# A nanobody against the helix and tail of a flavodoxin-like domain

A tryptophan marks the helix that runs into the proline-rich tail of the target, a flavodoxin-like domain-containing protein from Actinomycetes. The site comprises this largely hydrophobic helix, the tail and neighbouring charged loops.

Target: MSGNVSAEKELQALVVYESMFGCTEQVARAVAEGLRIEGVAVTLTDVRDAAPADESEFDLLVVGAPTHAFSLSRPSTRADAVRQGAEPEVATTGVREWLAAMGAASGAPDRLAAVFDTRVTKVRRLPKAAGTRAAHVLTRHGYDLVSRPTPFLVEDLKGPLVTGELHHAVTWGRVVALAARQRLHPTPAPVR

Starting nanobody: QVQLQESGGGLVQPGGSLRLSCAASGDIFNIGTMGWYRQAPGHQRELVAVKARGRYKEYTESVKGRFTISRDNARKMVYLQMNSLKPEDTAVYYCNAQSVLLSGLKLETYDYWGQGTQVTVSS

Predicted starting complex, target first:
């Protein structure tokens, strides 16, 4: 009897983002739209307002952050962003701190993840970035990454996004949803 | 491309134990699940156990409580600890890895198989 209806059960995603000047937030909203197009229930939250991951219920965690000095932001790089016109509240916390808190309460649940970062076009080929750092932390906590860390390009520090990147982000959200479903409901390998 | 090599099969008495190992090489990032299937003469290949990168795992009913699947992502290994073996467990055991490739909006899955390792349970 095929009584397993997990494919009909609404997949739940938590999208947590950090944004200094709005570009990463725009990408996160586009990713959420892509997930919703594929029928995923999405909670989208700024990292400043996010409950700890250990206290949240989701099947899929999507984390997005701007790349600062080859990595996730630090207090000093967030302070620099405020000096350049970002809202003072962005300096209070970031994805780095949010991810670090995952080990304090309990081990991360056996859950799926995807990560993205934003970066300026002149450093598009950066081998280490916020996304690669976030992916590393999530993997250490037992998350199953459903895709490689994915960059989205901005023209300059304060934006705008490179033309076409919002469409790319919507498409990426759809792909992540499909990959997540396959991971949750693996199709048995065909018999000969 | 992903290549899989099994080891650890052999002849064992009923009630005995064996540990199967499978080493994966190649581009393993896209590998979501790894697992073990078995095929006895005259039967179709059947799932034994499957393990995701995280905690998710599943067993066929007939092996629950006797077999344990585990996965070492750093060493690119999957294992099957088989305890309390029965004659009905006699089969060729195959390692499987399922890759999920993302190409735009198209999601394609591919199954990779090892060559198999014989497990024989008899007195």
């Amino acid at each position: 009897m095929s009584g397993n209806v997990s494919a009909e059960k609404e997949l739940q995603a938590l999208v947590v983002y950090e944004s200094m000047f709005g570009c990463t937030e725009q990408v996160a909203r586009a990713v959420a739209e892509g997930l919703r197009i594929e029928g995923v229930a999405v909670t989208l939250t700024d990292v400043r307002d996010a409950a700890p991951a250990d206290e949240s219920e989701f099947d899929l965690l999507v984390v997005g952050a701007p790349t600062h000095a080859f990595s996730l932001s630090r207090p000093s790089t967030r302070a620099d962003a405020v000096r350049q016109g970002a809202e003072p509240e962005v300096a209070t916390t970031g994805v780095r701190e949010w991810l670090a808190a995952m080990g304090a309460a309990s081990g991360a649940p056996d859950r799926l993840a995807a990560v993205f970062d934003t970066r300026v076009t002149k450093v598009r080929r950066l081998p280490k970035a916020a996304g690669t750092r976030a992916a590393h932390v999530l993997t250490r906590h037992g998350y199953d990454l459903v895709s490689r860390p994915t960059p989205f390009l901005v023209e300059d520090l304060k934006g705008p996004l490179v033309t076409g990147e919002l469409h790319h982000a919507v498409t990426w959200g759809r792909v992540v949803a499909l990959a997540a479903r396959q991971r949750l409901h693996p199709t048995p390998a065909p018999v000969r | 491309q992903v290549q899989l090599q099994e080891s650890g099969g052999g002849l064992v008495q009923p009630g005995g134990s064996l540990r199967l190992s499978c080493a994966a090489s190649g581009d393993i990032f896209n590998i979501g699940t790894m697992g073990w299937y078995r095929q006895a003469p005259g039967h179709q290949r059947e799932l034994v156990a499957v393990k995701a990168r995280g905690r998710y795992k599943e067993y066929t009913e007939s092996v629950k409580g006797r077999f344990t699947i585990s996965r070492d992502n750093a060493r690119k290994m999957v294992y099957l600890q088989m305890n309390s073996l029965k004659p009905e467990d006699t089969a060729v055991y195959y390692c499987n890895a399922q890759s999920v490739l993302l190409s735009g909006l198209k999601l394609e899955t591919y199954d990779y198989w090892g060559q198999g390792t014989q497990v024989t349970v008899s007195s």

Numbering is sequential along each chain, not by an antibody scheme. Every structure and binding outcome here is computed, and none is measured.

The tryptophan is target Trp172. The binder's CDR3 lies along its helix, CDR2 meets the target loops around Asp110 and Asp144, and the framework holds Ala189 in the tail. Each mutant is built on the running best and compared with it.

## CDR1 and CDR3 at either end of the helix

The mutation p.Gly32Tyr replaces a CDR1 glycine that only grazes target Arg183. The mutant ranks lower and is set aside. It cannot be placed reliably on the target, perhaps because there is no room for a ring.

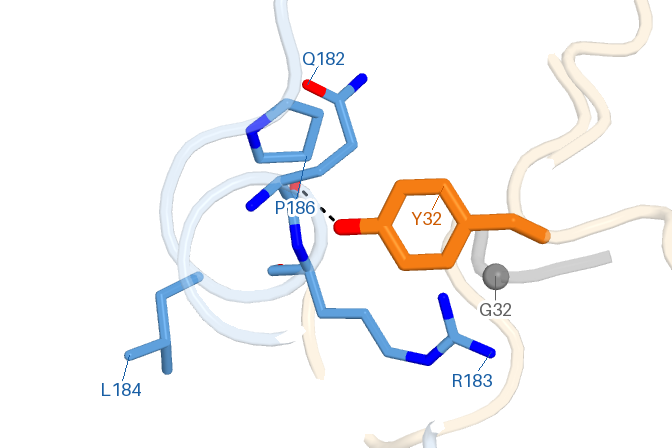
Binder p.Gly32Tyr near target Gln182, Arg183, Leu184 and Pro186, with the old side chain gray, the new one orange and the target blue. The close-ups each come from a single predicted structure, whose polar contacts are dashed; the discussion ignores those that don't recur across predictions.

In CDR3, p.Leu102Val shortens a side chain resting on target Ser147, Val175 and Ala179. This design is predicted to bind far more tightly and becomes the running best. Valine contacts target Val146, Ser147, Val175 and Val176, and its backbone hydrogen-bonds to those of Val146 and Arg148. The shorter side chain probably lets the main chains approach and pair.

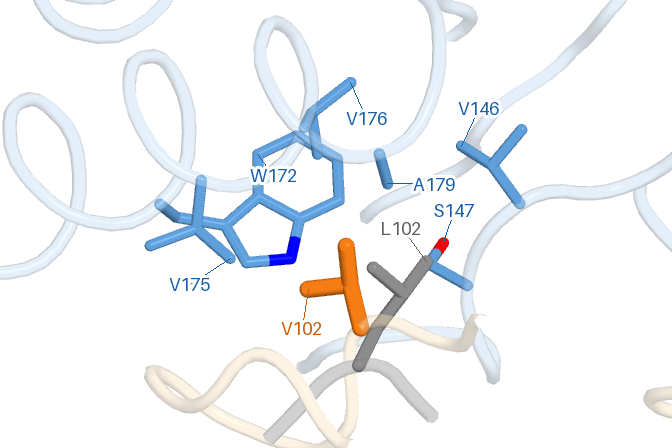
Binder p.Leu102Val among target Val146, Ser147, Val175 and Val176, with the old binder laid onto the new pose.

Binder Leu105, against target His168 and Trp172, becomes aromatic in p.Leu105Phe. The rank is about the same, so leucine stays. The ring also reaches target Phe152 and Thr171, but covering more surface brings no evident benefit.

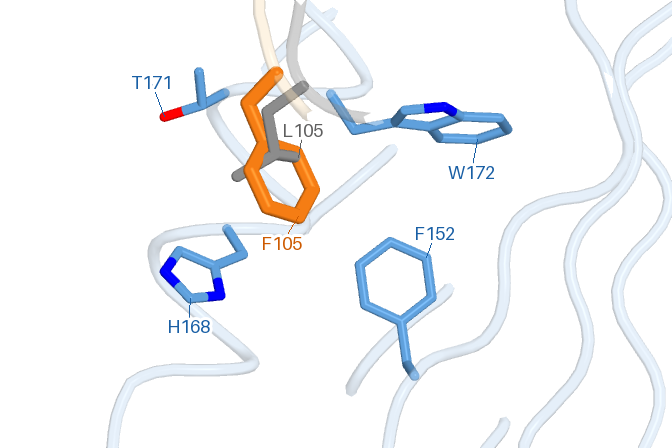
Binder p.Leu105Phe beside target Phe152, His168, Thr171 and Trp172.

The same exchange in p.Leu101Phe alters a CDR3 residue lying against target Ser147 and Arg148. The mutant ranks higher and is carried forward. Phenylalanine merely brushes target Val146 and Arg183, and binder Leu107 loses touch with target Val175, so the contacts do not explain the gain.

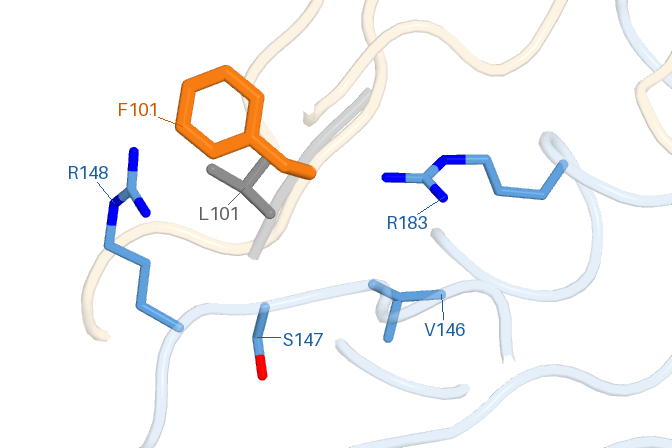
Binder p.Leu101Phe near target Val146, Ser147, Arg148 and Arg183.

The pair p.Thr33Ala/p.Ser103Asp changes a CDR1 threonine touching target Pro186 and a CDR3 serine with no lasting partner. A stronger binder is expected, and both mutations join the running best. Alanine keeps the proline contact, while aspartate forms a salt bridge with target Arg148, whose backbone bond to binder Val102 is reinforced. Charge pairing is a plausible cause, though neither mutation is tested alone.

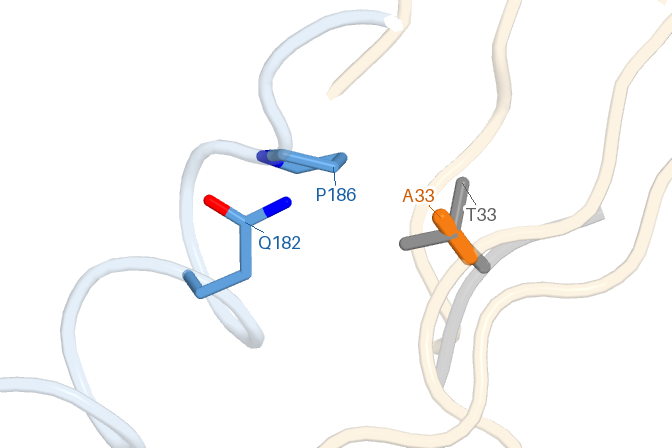
Binder p.Thr33Ala beside target Gln182 and Pro186.

## CDR2 and the tip of CDR3

In p.Gly54Leu/p.Leu105Thr, the CDR2 glycine skims target Pro109 and Asp110, and the leucine covers target His168 and Trp172. The mutant ranks worse and is dropped. Leu54 meets target Asp110, while Thr105 trades target Trp172 for Thr171. Hydrogen bonds from binder Gln98 to target Gln182 and binder Val102 to target Arg148 disappear. Either added bulk in CDR2 or reduced hydrophobic cover could be responsible.

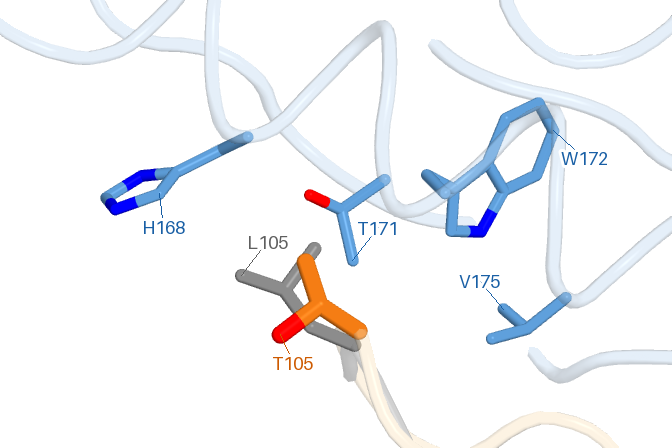
Binder p.Leu105Thr near target His168, Thr171, Trp172 and Val175.

With p.Arg53Ala/p.Val102Leu, the residues replaced are an arginine salt-bridged to target Asp144 and the valine paired with the target backbone. Binding is predicted to be weaker, and neither mutation is kept. The pose shifts, taking Ala53 to target Leu112, Arg183 and Leu184, and Leu102 to target Val175, Leu178 and Ala179. Losing both the bridge and the valine's backbone pairing may let the nanobody slide.

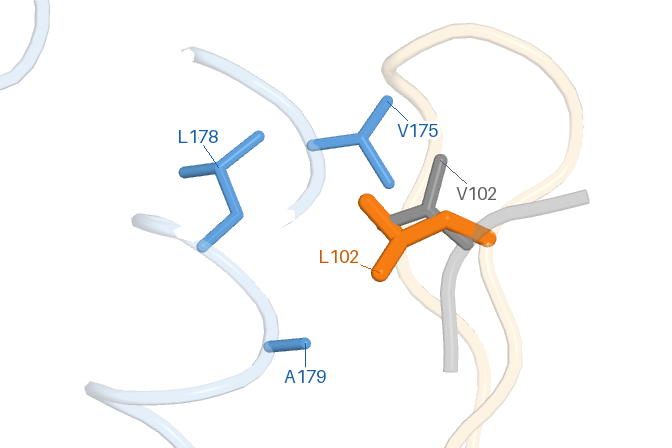
Binder p.Val102Leu near target Val175, Leu178 and Ala179, with the old binder laid onto the new pose.

The mutation p.Val102Trp puts an indole where valine nestles among target Ser147, Val175 and Val176. It ranks far lower and is discarded. No dependable arrangement of the complex emerges, which suggests that the recess is too small for tryptophan.

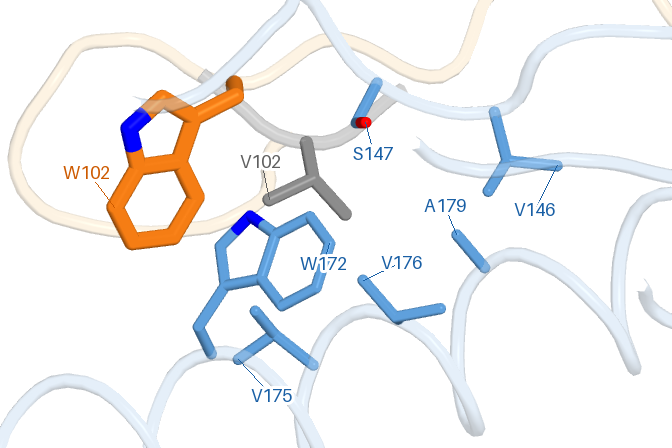
Binder p.Val102Trp laid onto the earlier pose, among target Val146, Ser147, Val175 and Val176.

In p.Asn30Thr/p.Ala52Lys, the CDR1 asparagine is in faint contact with target Arg183 and the CDR2 alanine rests on target Pro186. The result is expected to be a weaker binder and is not adopted. Thr30 hydrogen-bonds to target Arg183, and Lys52 to the backbone of target Leu184. However, binder Leu47 and Tyr56 lose target Pro188 and His185, and binder Arg55 loses its backbone bond to target Asp110. The new bonds may come at the cost of a snug fit.

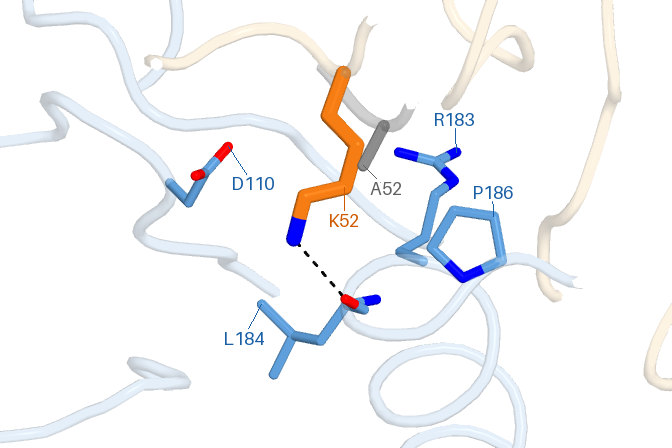
Binder p.Ala52Lys near target Asp110, Arg183, Leu184 and Pro186.

The combination p.Gly54Asp/p.Asp103Trp replaces the glycine near target Pro109 and Asp110 and the aspartate bridged to target Arg148. It ranks far worse and is rejected. Tryptophan still touches that arginine but cannot pair with its charge. Asp54 makes only glancing contacts, and the backbone bonds from binder Arg55 to target Asp110 and binder Val102 to target Arg148 are lost. Both regions are disturbed, so the blame cannot be divided.

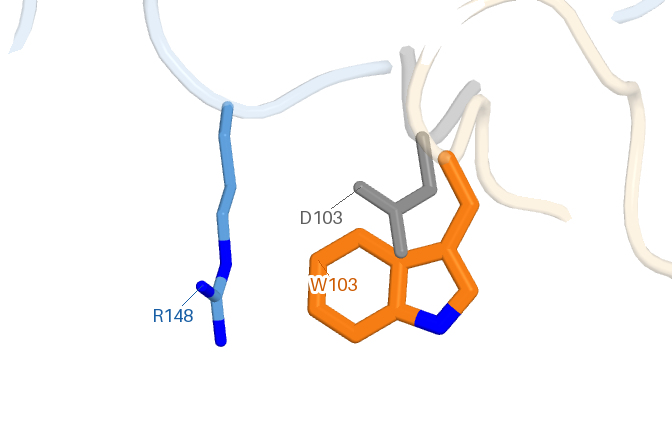
Binder p.Asp103Trp beside target Arg148.

On its own, p.Val102Leu lengthens the residue bonded to the backbones of target Val146 and Arg148. The mutant ranks lower, so valine remains. Leucine keeps the side-chain contacts but loses the Arg148 bond, and binder Gln98 and Val100 part from target Gln182 and Ala179. One extra carbon seems enough to ease CDR3 out of its seat.

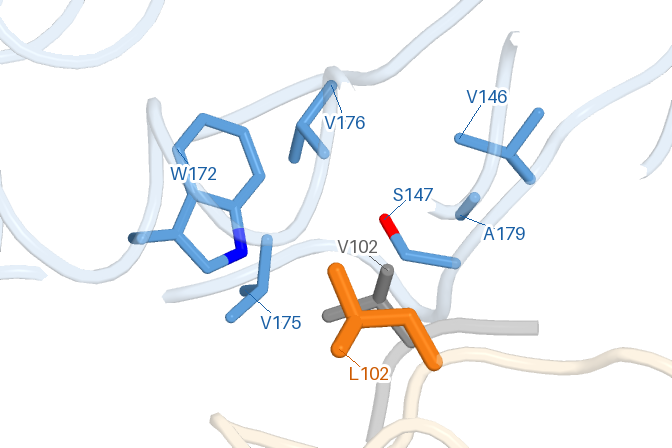
Binder p.Val102Leu among target Val146, Ser147, Val175, Val176 and Ala179.

In p.Gly54Arg/p.Asp103Pro, the glycine bordering target Pro109 and Asp110 again changes alongside the partner of target Arg148. Predicted binding is far weaker, and the running best stands. The complex has no trustworthy model. Proline removes the charge and constrains the backbone beside binder Val102, while arginine may crowd CDR2.

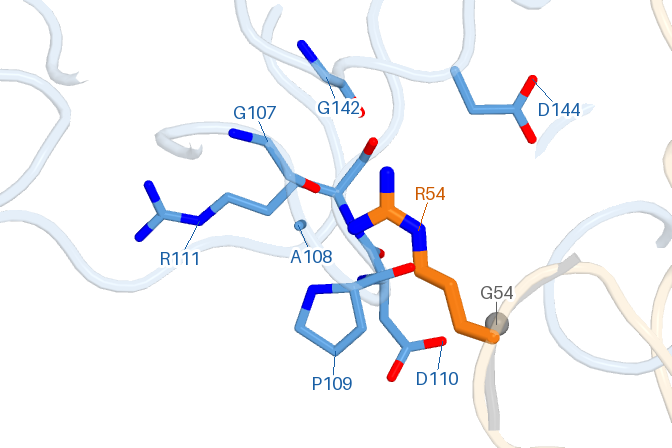
Binder p.Gly54Arg laid onto the earlier pose, near target Pro109, Asp110, Arg111 and Asp144.

## CDR1, the base of the tail and the helix face

The mutation p.Phe29Leu alters a CDR1 residue that, in the running best, makes no persistent contact with the target. The rank is essentially unchanged, and phenylalanine is retained. Leucine finds no partner either, which probably explains the indifference.

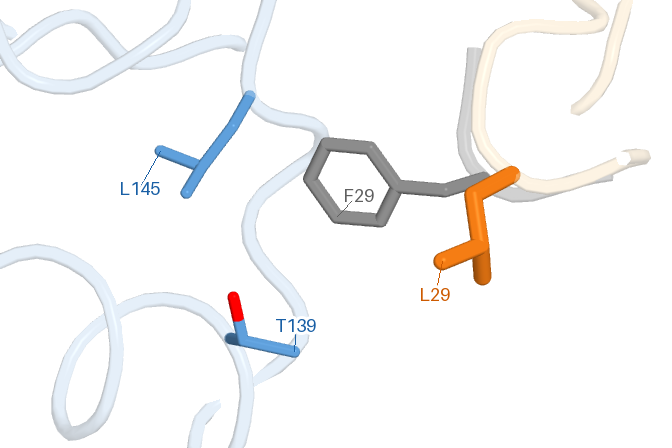
Binder p.Phe29Leu with target Thr139 and Leu145.

In CDR2, p.Arg55Lys/p.Tyr56Lys replaces an arginine that lies against target Pro109 and bridges to Asp110, and a tyrosine covering target His185 and Pro186. This mutant ranks worse and is left behind. Lys55 keeps only the backbone bond to target Asp110, and Lys56 scarcely reaches the tail. Positive charge alone appears not to replace the flat guanidinium and aromatic groups, though their contributions are not separated.

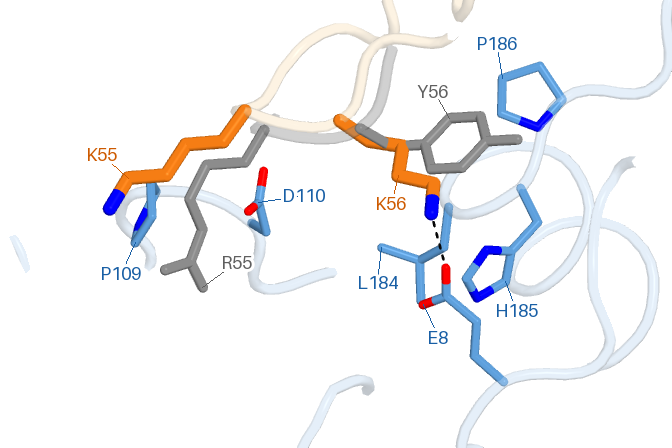
Binder p.Arg55Lys/p.Tyr56Lys near target Pro109, Asp110, His185 and Pro186.

The pair p.Phe29Tyr/p.Leu107Pro changes the unengaged phenylalanine and a CDR3 leucine lying on target Leu178 and Ala179. A far weaker binder is expected, and it is not carried forward. Tyrosine remains unengaged, proline touches target Val175 instead, and binder Gln98 loses its bond to target Gln182. Proline is the likelier culprit, since it gives up hydrophobic reach and restricts the loop, but it is not tested alone.

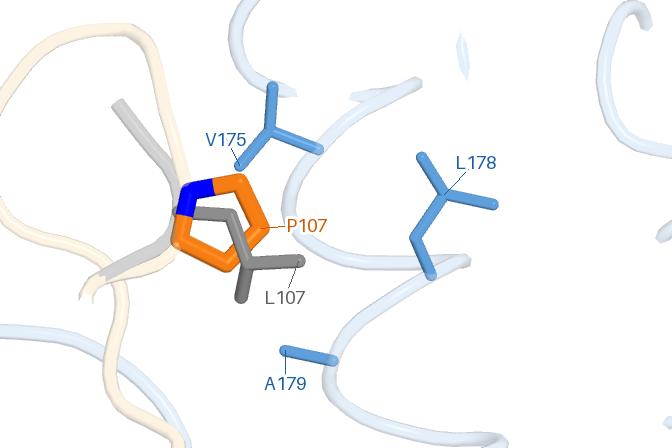
Binder p.Leu107Pro beside target Val175, Leu178 and Ala179.

## The interface as a whole

The best design overall carries p.Thr33Ala/p.Leu101Phe/p.Leu102Val/p.Ser103Asp. It ranks far higher than the starting nanobody, and its interface is predicted with confidence.

Its sequence: QVQLQESGGGLVQPGGSLRLSCAASGDIFNIGAMGWYRQAPGHQRELVAVKARGRYKEYTESVKGRFTISRDNARKMVYLQMNSLKPEDTAVYYCNAQSVFVDGLKLETYDYWGQGTQVTVSS

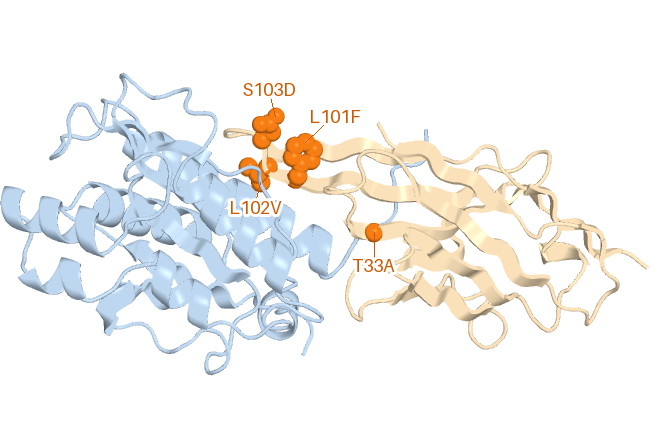
The whole final complex, with the target pale blue, the binder pale orange and side chains that differ from the start as orange spheres.

The predictions most clearly favor a compact hydrophobic residue at binder position 102, where valine fits against target Val175 and Val176 while pairing with the backbones of Val146 and Arg148. Around it, they favor Phe101, an aspartate at 103 facing target Arg148, and hydrophobic cover for the helix: leucine or phenylalanine at 105 by target Trp172, and leucine at 107 on target Leu178 and Ala179.

In the favored design, binder Arg53 and Arg55 answer target Asp144 and Asp110, and binder Gln98 bonds to target Gln182. Binder Ala33, Ala52 and Tyr56 surround target Pro186, while framework Tyr37, Leu47 and Trp113 hold the tail beyond it.

The predictions disfavor leucine or tryptophan at binder position 102 and tyrosine at 32. On the less certain evidence of paired mutations, they also disfavor replacing binder Gly54, putting lysine at 52, 55 or 56, introducing proline at 103 or 107, and breaking the salt bridges. At this site, added contacts appear to matter less than side chains that let the backbones sit close.